A binder for this site on a toxin from Leucobacter insecticola faced a mixed chemical problem. The target's strands carried greasy and aromatic side chains interspersed with arginines, while the neighboring loops were rich in aspartate. Any partner had to bury the nonpolar surface while accommodating charges of both signs close by.

The target sequence was: MSPELHPSARKHYRRDRLDDEAVRYAATHIFNSRPLDDEDDPRRWLMVGSDPAGRLLELVMLIFDDGYEIIIHAMKARPQFIEEL

The starting binder, a nanobody of 125 residues, was: QVQLQESGGGLVQPGGSLRLSCAASGFKSRDYFMGWFRQAPGKEREFVAASFAAIGFTNYADSVKGRFTISTDNAKNTVYLQMNSLNSGDTAVYYCAASRRFSIFARSVSDFSYWGQGTQVTVSS

In silico complex, binder last:
């Protein structure tokens, strides 16, 4: 089951030539992740995954204690960020 | 503070089964990359299995695939390793491990920051 997409995740779609399919695919093909904060519920997670065309995408996902997952940010991964993972 | 405590080790006959438990405290195990490692006498600590429950990821060493299953009980904040079809090569001290960072490539001792004290599993006829 793919995570849900919050409308805020779509704000970079035109610039980065993304769509819901690419973002959902990347969310199921995650290579790396780390938390963005120390909050207990929900925690924000920075994730890097690949879309069907092989592009690396930077995603931010909220993961709730009850297992609810929603993507709130998606864009093409920045080179310097990828090196820091 | 992060703590991990393993239990469930013991003596078992070849072909038998055993379930190890790793009780976590100071963090939610669902939010961490959780792993099991083992160390036989005179050998290096080696990867057995890992999971990142938040996204449903699991990974297994080739030597245990199909025989071992990692799982979680979020209500008890506990990670399990179900071990079936045990053989003498599985005799080792088993360690639970945890990391705040997840990578699908993470299989090394250095990829994990937190460790339990270990529980002995002995397979003998």
């Amino acid at each position: 089951m793919s995570p849900e997409l919050h409308p805020s995740a779509r704000k970079h779609y035109r610039r980065d030539r993304l769509d819901d399919e690419a973002v959902r695919y990347a969310a199921t093909h995650i290579f790396n992740s780390r938390p963005l904060d120390d909050e207990d519920d929900p925690r924000r997670w920075l994730m890097v995954g690949s879309d069907p065309a092989g592009r690396l995408l930077e995603l931010v996902m909220l993961i709730f204690d009850d297992g609810y997952e929603i993507i709130i940010h998606a864009m093409k991964a920045r080179p310097q960020f990828i090196e820091e993972l | 503070q992060v703590q991990l405590q393993e239990s469930g080790g013991g003596l078992v006959q070849p072909g038998g089964s055993l379930r190890l438990s790793c009780a976590a405290s100071g963090f939610k195990s669902r939010d961490y990359f959780m792993g099991w490692f083992r160390q036989a006498p005179g050998k290096e600590r080696e990867f057995v299995a890992a999971s990142f429950a938040a996204i449903g990821f699991t990974n297994y060493a080739d030597s245990v695939k199909g025989r071992f299953t990692i799982s979680t009980d979020n209500a008890k904040n506990t990670v399990y390793l179900q071990m079936n079809s045990l053989n003498s090569g599985d005799t080792a001290v088993y360690y639970c491990a945890a990391s705040r960072r997840f990578s699908i490539f993470a299989r090394s001792v250095s990829d994990f920051s937190y460790w339990g004290q270990g529980t002995q599993v002995t397979v003998s006829s």

Residues are numbered sequentially along each chain, not by an antibody scheme. All structures and binding outcomes here were predicted, and none was measured. Each trial made replacements in the binder and was compared with the baseline, the best design up to that point, which was initially the starting nanobody.

The first trial combined R30M in CDR1 with R100Q in CDR3 and came out behind in the prediction. The binder's R30 had formed a salt bridge with target D65 and a hydrogen bond to the F64 backbone, while its R100 had lain against target P35 and paired with D38. Neutral side chains cannot keep those bridges, a plausible cost, though the variant had no reliable pose in which to check. Both replacements were dropped.

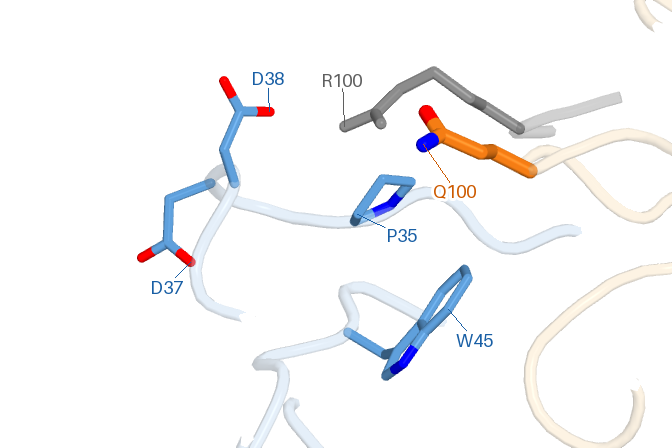
R100Q near target P35, D37 and D38, with the old side chain in gray, the new one in orange and target residues in blue. Here and below, any dashes link polar atoms that lie close in one sampled model; the text follows the consensus of the predictions, so the two can differ.

With F102G and F105Y, both in CDR3, the modelled interaction got weaker and the pose became uncertain. The binder's F102 had rested on target I30, N32 and S33, with a main-chain hydrogen bond to S33, whereas F105 had no consistent contact. Glycine removes the ring and loosens the backbone, making it the likelier culprit, but the two were not separated.

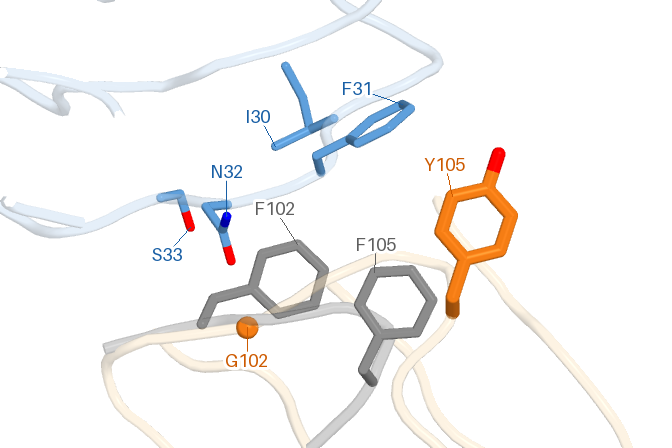
F102G and F105Y beside target I30, F31, N32 and S33.

Pairing I55E in CDR2 with F102L made the nanobody less likely to bind, by the model. The binder's I55 had sat against target I30 and M47, a nonpolar patch where a carboxylate would be costly to bury. Leucine kept position 102 greasy but gave up the flat ring. Without a dependable pose, either could have been responsible.

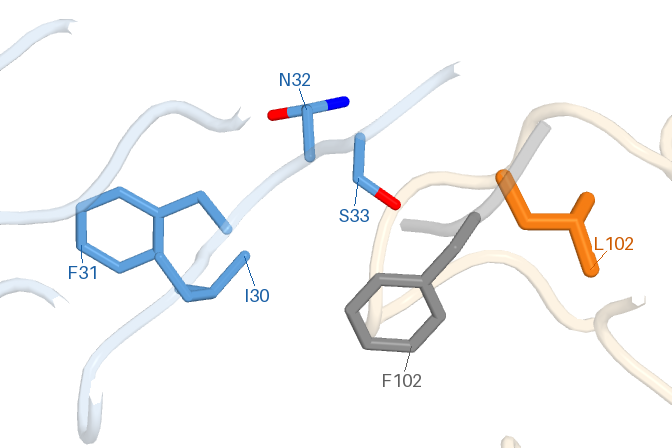
F102L, laid onto the earlier design's pose, near target I30, N32 and S33.

The next trial, F52W with F102N, was computed to be unfavorable. The binder's F52 in CDR2 had leaned on target W45, where a larger indole might not fit, and asparagine offered little to cover target I30. These remained inferences, since the model could not place the variant with confidence.

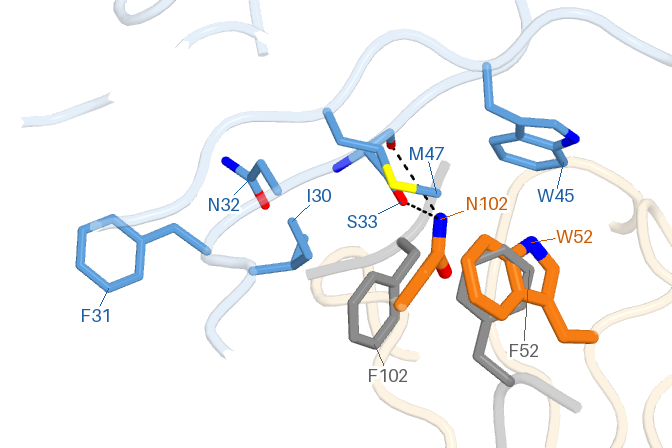
F102N and F52W with target I30, N32, S33, W45 and M47.

R100S together with F102H fell behind in the prediction, again without a settled pose. Serine was probably too short to reach target P35 and had no charge to offer D38. Histidine kept a ring beside the target's I30 to S33 stretch, but a smaller and more polar one.

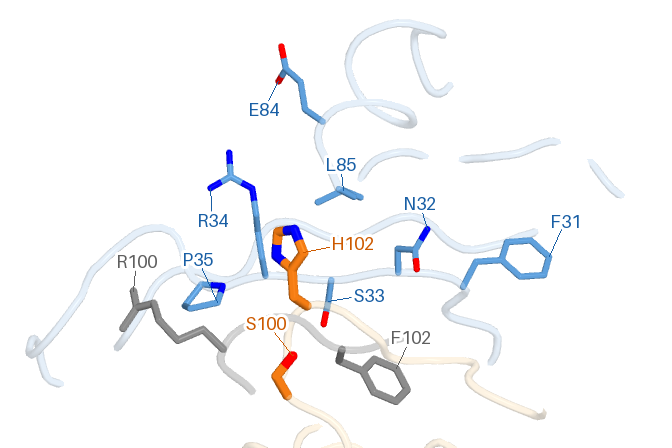
F102H and R100S near target N32, S33, R34 and P35.

For R100M and S103L, the modelled interaction was weaker. Methionine could imitate the arginine's aliphatic stem against target P35, but not its bridge to D38. The binder's S103 had only grazed target F31 and N32, and leucine added bulk there. No trustworthy pose emerged to show which mattered.

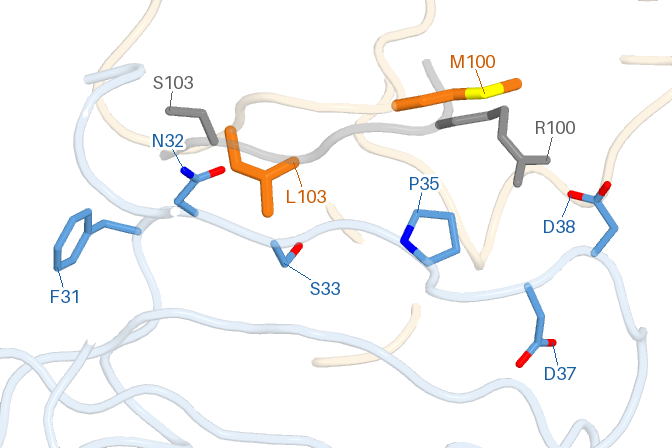
R100M and S103L with target F31, N32, P35 and D38.

The combination of I55V and R100H was less likely to bind, by the model, and its placement was uncertain. Valine shortened the side chain that reached target I30 and M47, and a mostly neutral histidine would be a poor substitute in the salt bridge with target D38.

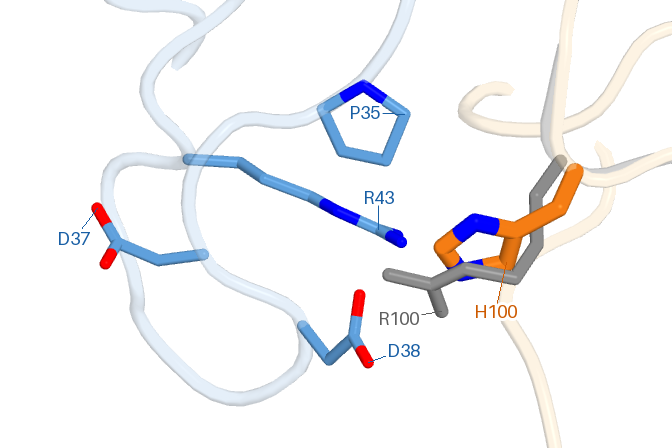
R100H near target P35, D37, D38 and R43.

K28T, made alone in CDR1, was computed to be unfavorable. The lysine had lain along target D65 and formed a salt bridge with it, and the threonine variant had no convincing pose. Because nothing else changed, this suggested that a long, positive side chain suited that acidic edge. The starting design remained the baseline.

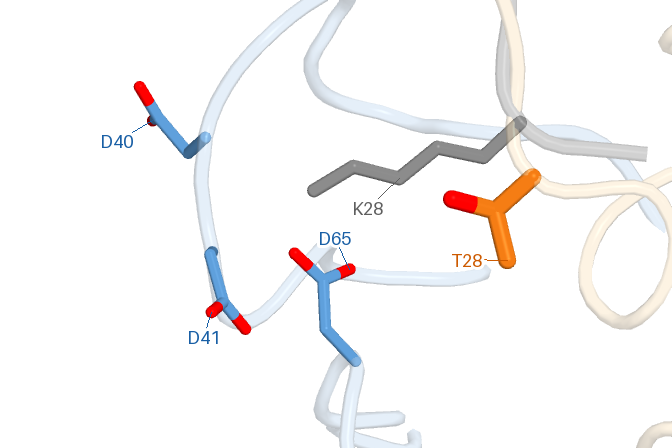
K28T beside target D40, D41 and D65.

R101S and I104R in CDR3 came out behind in the prediction, with no secure pose. The binder's R101 had touched target R34 despite their like charges, so serine would remove both a repulsion and a contact. Its I104 had lain against target F31, backbone hydrogen-bonded to backbone, and an arginine there put a charge next to an aromatic surface. Their effects could not be untangled.

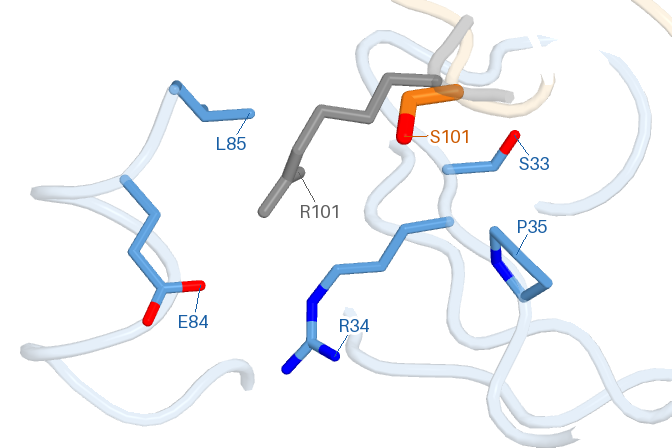
R101S near target S33, R34, P35 and E84.

With D31T alone in CDR1, the modelled interaction got stronger. The aspartate had bridged to target R43 but also sat near the like-charged D65. Threonine gave up both and settled against target W45 and I63. Elsewhere, binder V2 met target D40, Y32 hydrogen-bonded to the D40 backbone, and F52 reached S33. Less repulsion and more nonpolar contact plausibly outweighed the lost bridge in this setting, and the variant became the baseline.

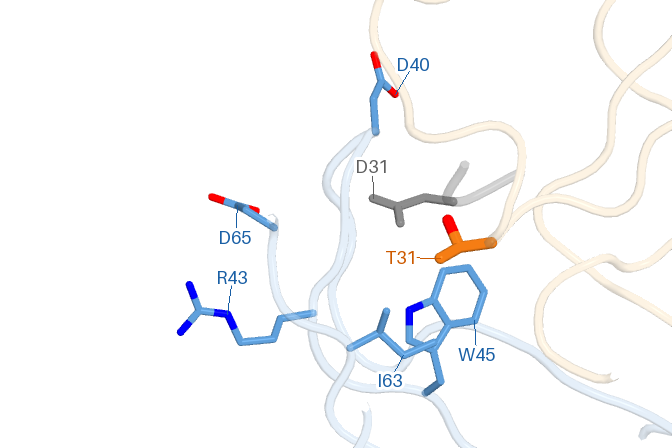
D31T among target R43, W45, I63 and D65.

A54L and I55F, neighbors in CDR2, came out ahead in the prediction. The alanine had only brushed target E69, whereas leucine reached W45 and I63. Position 55, by then touching only target I30, spread to S33 and M47 as phenylalanine. Fuller coverage of the nonpolar face seemed to outweigh the contacts lost by binder V2, K28 and T31 with target D40, D65 and I63, respectively. Both were carried forward, sharing the credit.

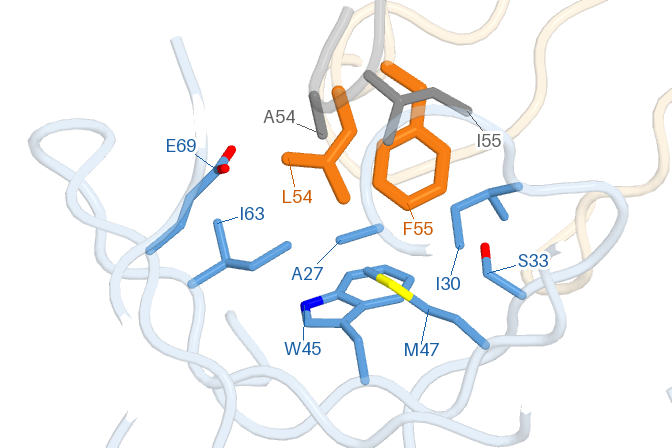
I55F and A54L with target I30, S33, W45, M47 and I63.

R100I on its own made the nanobody far less likely to bind, by the model. In this baseline the arginine lay on target P35 and donated a hydrogen bond to the backbone of D37. An isoleucine side chain cannot make that bond, which may have mattered in this background, and no reliable pose was found. The baseline kept its arginine.

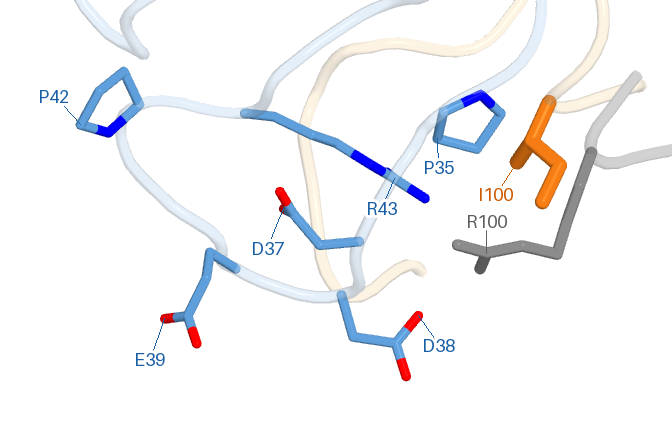
R100I near target P35, D37, D38 and E39.

The single replacement S103L was computed to be strongly unfavorable, and the pose was no longer well defined. The serine's faint contact with target F31 and N32 did not explain so large an effect. It did sit between binder F102 and I104, both backbone-bonded to the target strand, so a bulky residue may have disturbed that pairing.

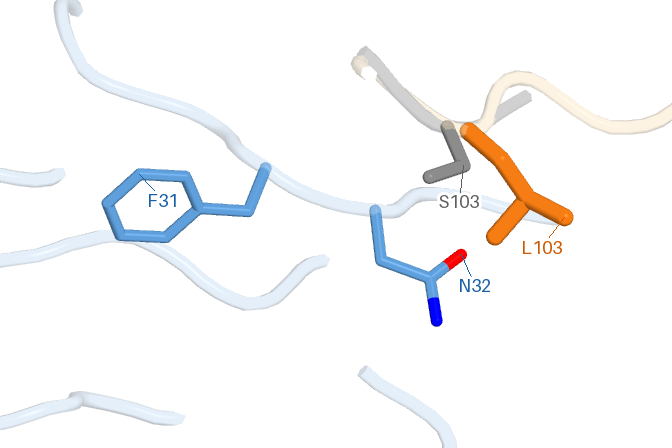
S103L beside target F31 and N32.

When R30W was joined to R100H, the modelled interaction got much weaker. The binder's R30 now only skimmed target I63, D65 and G67, but tryptophan brought bulk and removed a positive charge near an aspartate. Histidine probably lacked the reach for the target's D37 backbone. The pose was too uncertain to tell these effects apart.

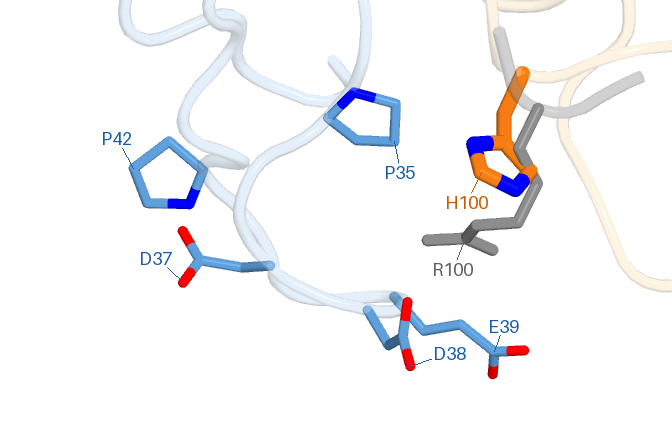
R100H with target P35, D37, D38 and E39.

T31Q with L54T came out behind in the prediction. Glutamine touched target R43 and I63 and hydrogen-bonded to W45 and D65, while binder Y32 gained a hydrogen bond to target E39 and F55 reached I63. However, threonine at 54 held only target I63, losing W45, and binder R100 lost its bond to the D37 backbone. The added polar contacts apparently did not make up for these losses, and the baseline stood.

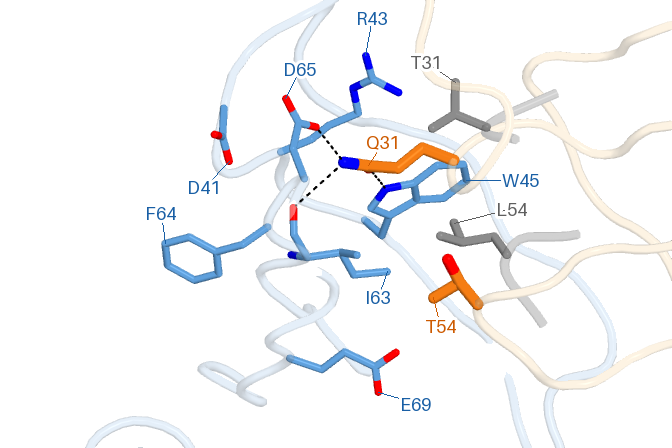
T31Q and L54T among target R43, W45, I63 and D65.

R100Q plus F102H was far less likely to bind, by the model, and could not be placed reliably. Glutamine shortened the side chain that had reached the target's D37 backbone. Histidine could in principle keep the main-chain bond to target S33, but it changed the ring resting on N32. Neither could be singled out.

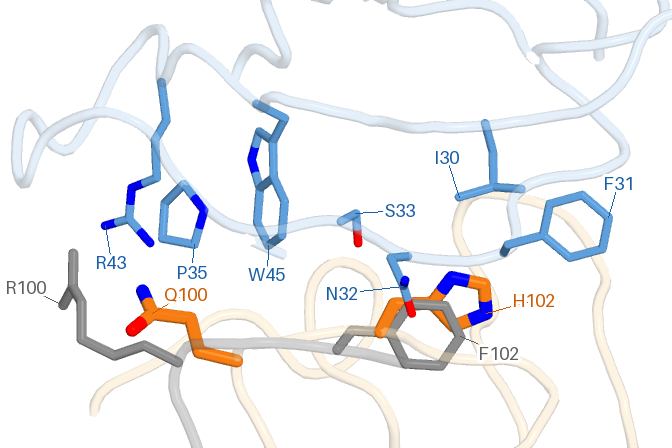
R100Q and F102H near target N32, S33, P35 and W45.

Putting T31D together with R100I was computed to be favorable. The restored aspartate regained the salt bridge to target R43 while keeping contact with W45, and isoleucine stayed on target P35 without the bond to D37. Binder K28 gained contact with target D40, including a salt bridge and a hydrogen bond to its backbone, although F55 lost S33. R100I alone had fared far worse in the prediction on this same baseline, so the aspartate made the difference in that setting, perhaps by anchoring CDR1. Both replacements entered the baseline.

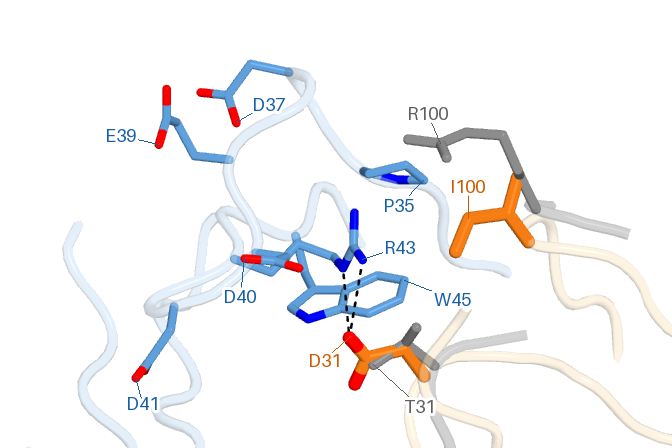
R100I and T31D with target P35, D37, D40, R43 and W45.

F52V and R101G left the design far behind in the prediction, with no stable placement. Valine removed the ring that met target W45. Glycine erased the arginine's contact with target R34 and its hydrogen bond to the E84 backbone, and may have loosened CDR3. Any relief of charge repulsion was evidently not enough for this pair, which was discarded.

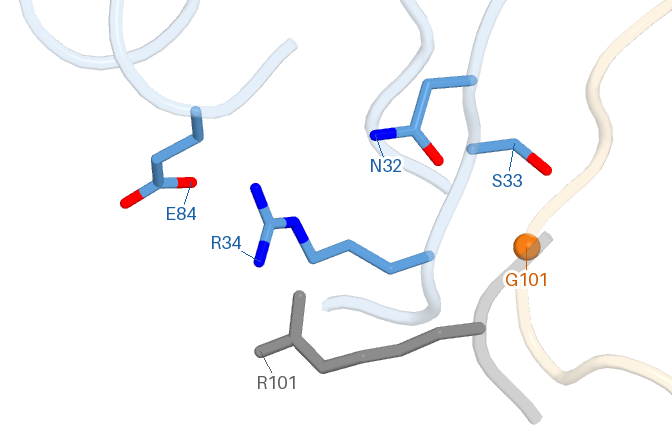
R101G near target N32, S33, R34 and E84.

With S29F in CDR1 and S99T in CDR3, the modelled interaction got stronger. Neither position touched the target consistently before or after, and binder K28 and F52 lost their close packing with target D65 and W45. The contacts did not explain the gain, although an effect on loop shape was possible. Both replacements were kept.

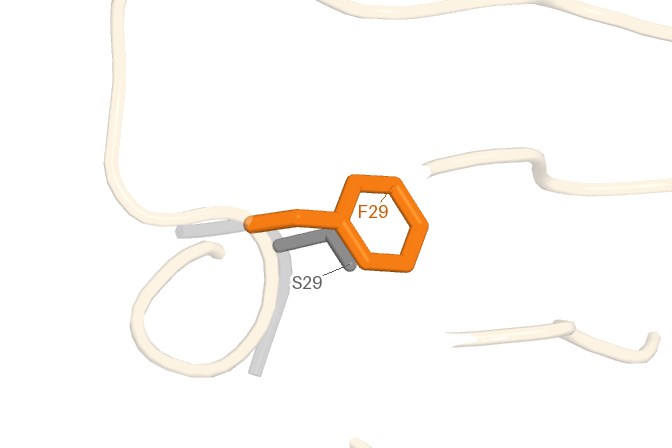
S29F, with no target residue close enough to be drawn.

That variant was the best overall, with a confidently modelled interface, and it came out far ahead of the start in the prediction. It carried S29F, A54L, I55F, S99T and R100I, with position 31 back at aspartate.

Its sequence was: QVQLQESGGGLVQPGGSLRLSCAASGFKFRDYFMGWFRQAPGKEREFVAASFALFGFTNYADSVKGRFTISTDNAKNTVYLQMNSLNSGDTAVYYCAATIRFSIFARSVSDFSYWGQGTQVTVSS

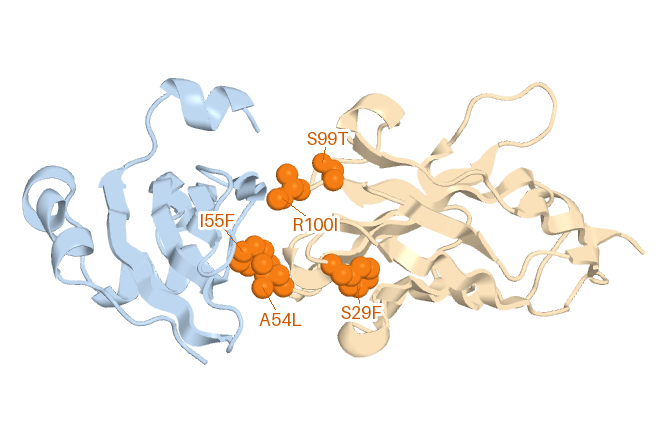
The final complex, with the target in pale blue, the binder in pale orange and side chains that differ from the start as orange spheres.

Taken together, the predictions favored a binder that paired backbones with the target strand and covered the adjacent nonpolar face. Binder F102 and I104 made the main-chain bonds to target S33 and F31, with serine preferred over leucine between them. Every variant that altered F102 was predicted to be weaker, though each carried another replacement. Large hydrophobic side chains at binder 54 and 55 covered target W45, I63, I30 and M47, and I100 lay on P35 and W45.

At the rim, the predictions favored lysine at binder 28 for target D40 and D65, and retained R30 at the F64 backbone and R101 against R34. Positions 31 and 100 were best chosen together: threonine suited arginine at 100, whereas isoleucine there was favored only with the aspartate that bridged to target R43. The changes to avoid, by the model, were swapping K28 for a short neutral residue, putting bulk at 103, and removing R100 without support elsewhere. Less certainly, since those replacements came in pairs, the predictions also argued against small, polar or charged side chains at the binder's hydrophobic contacts.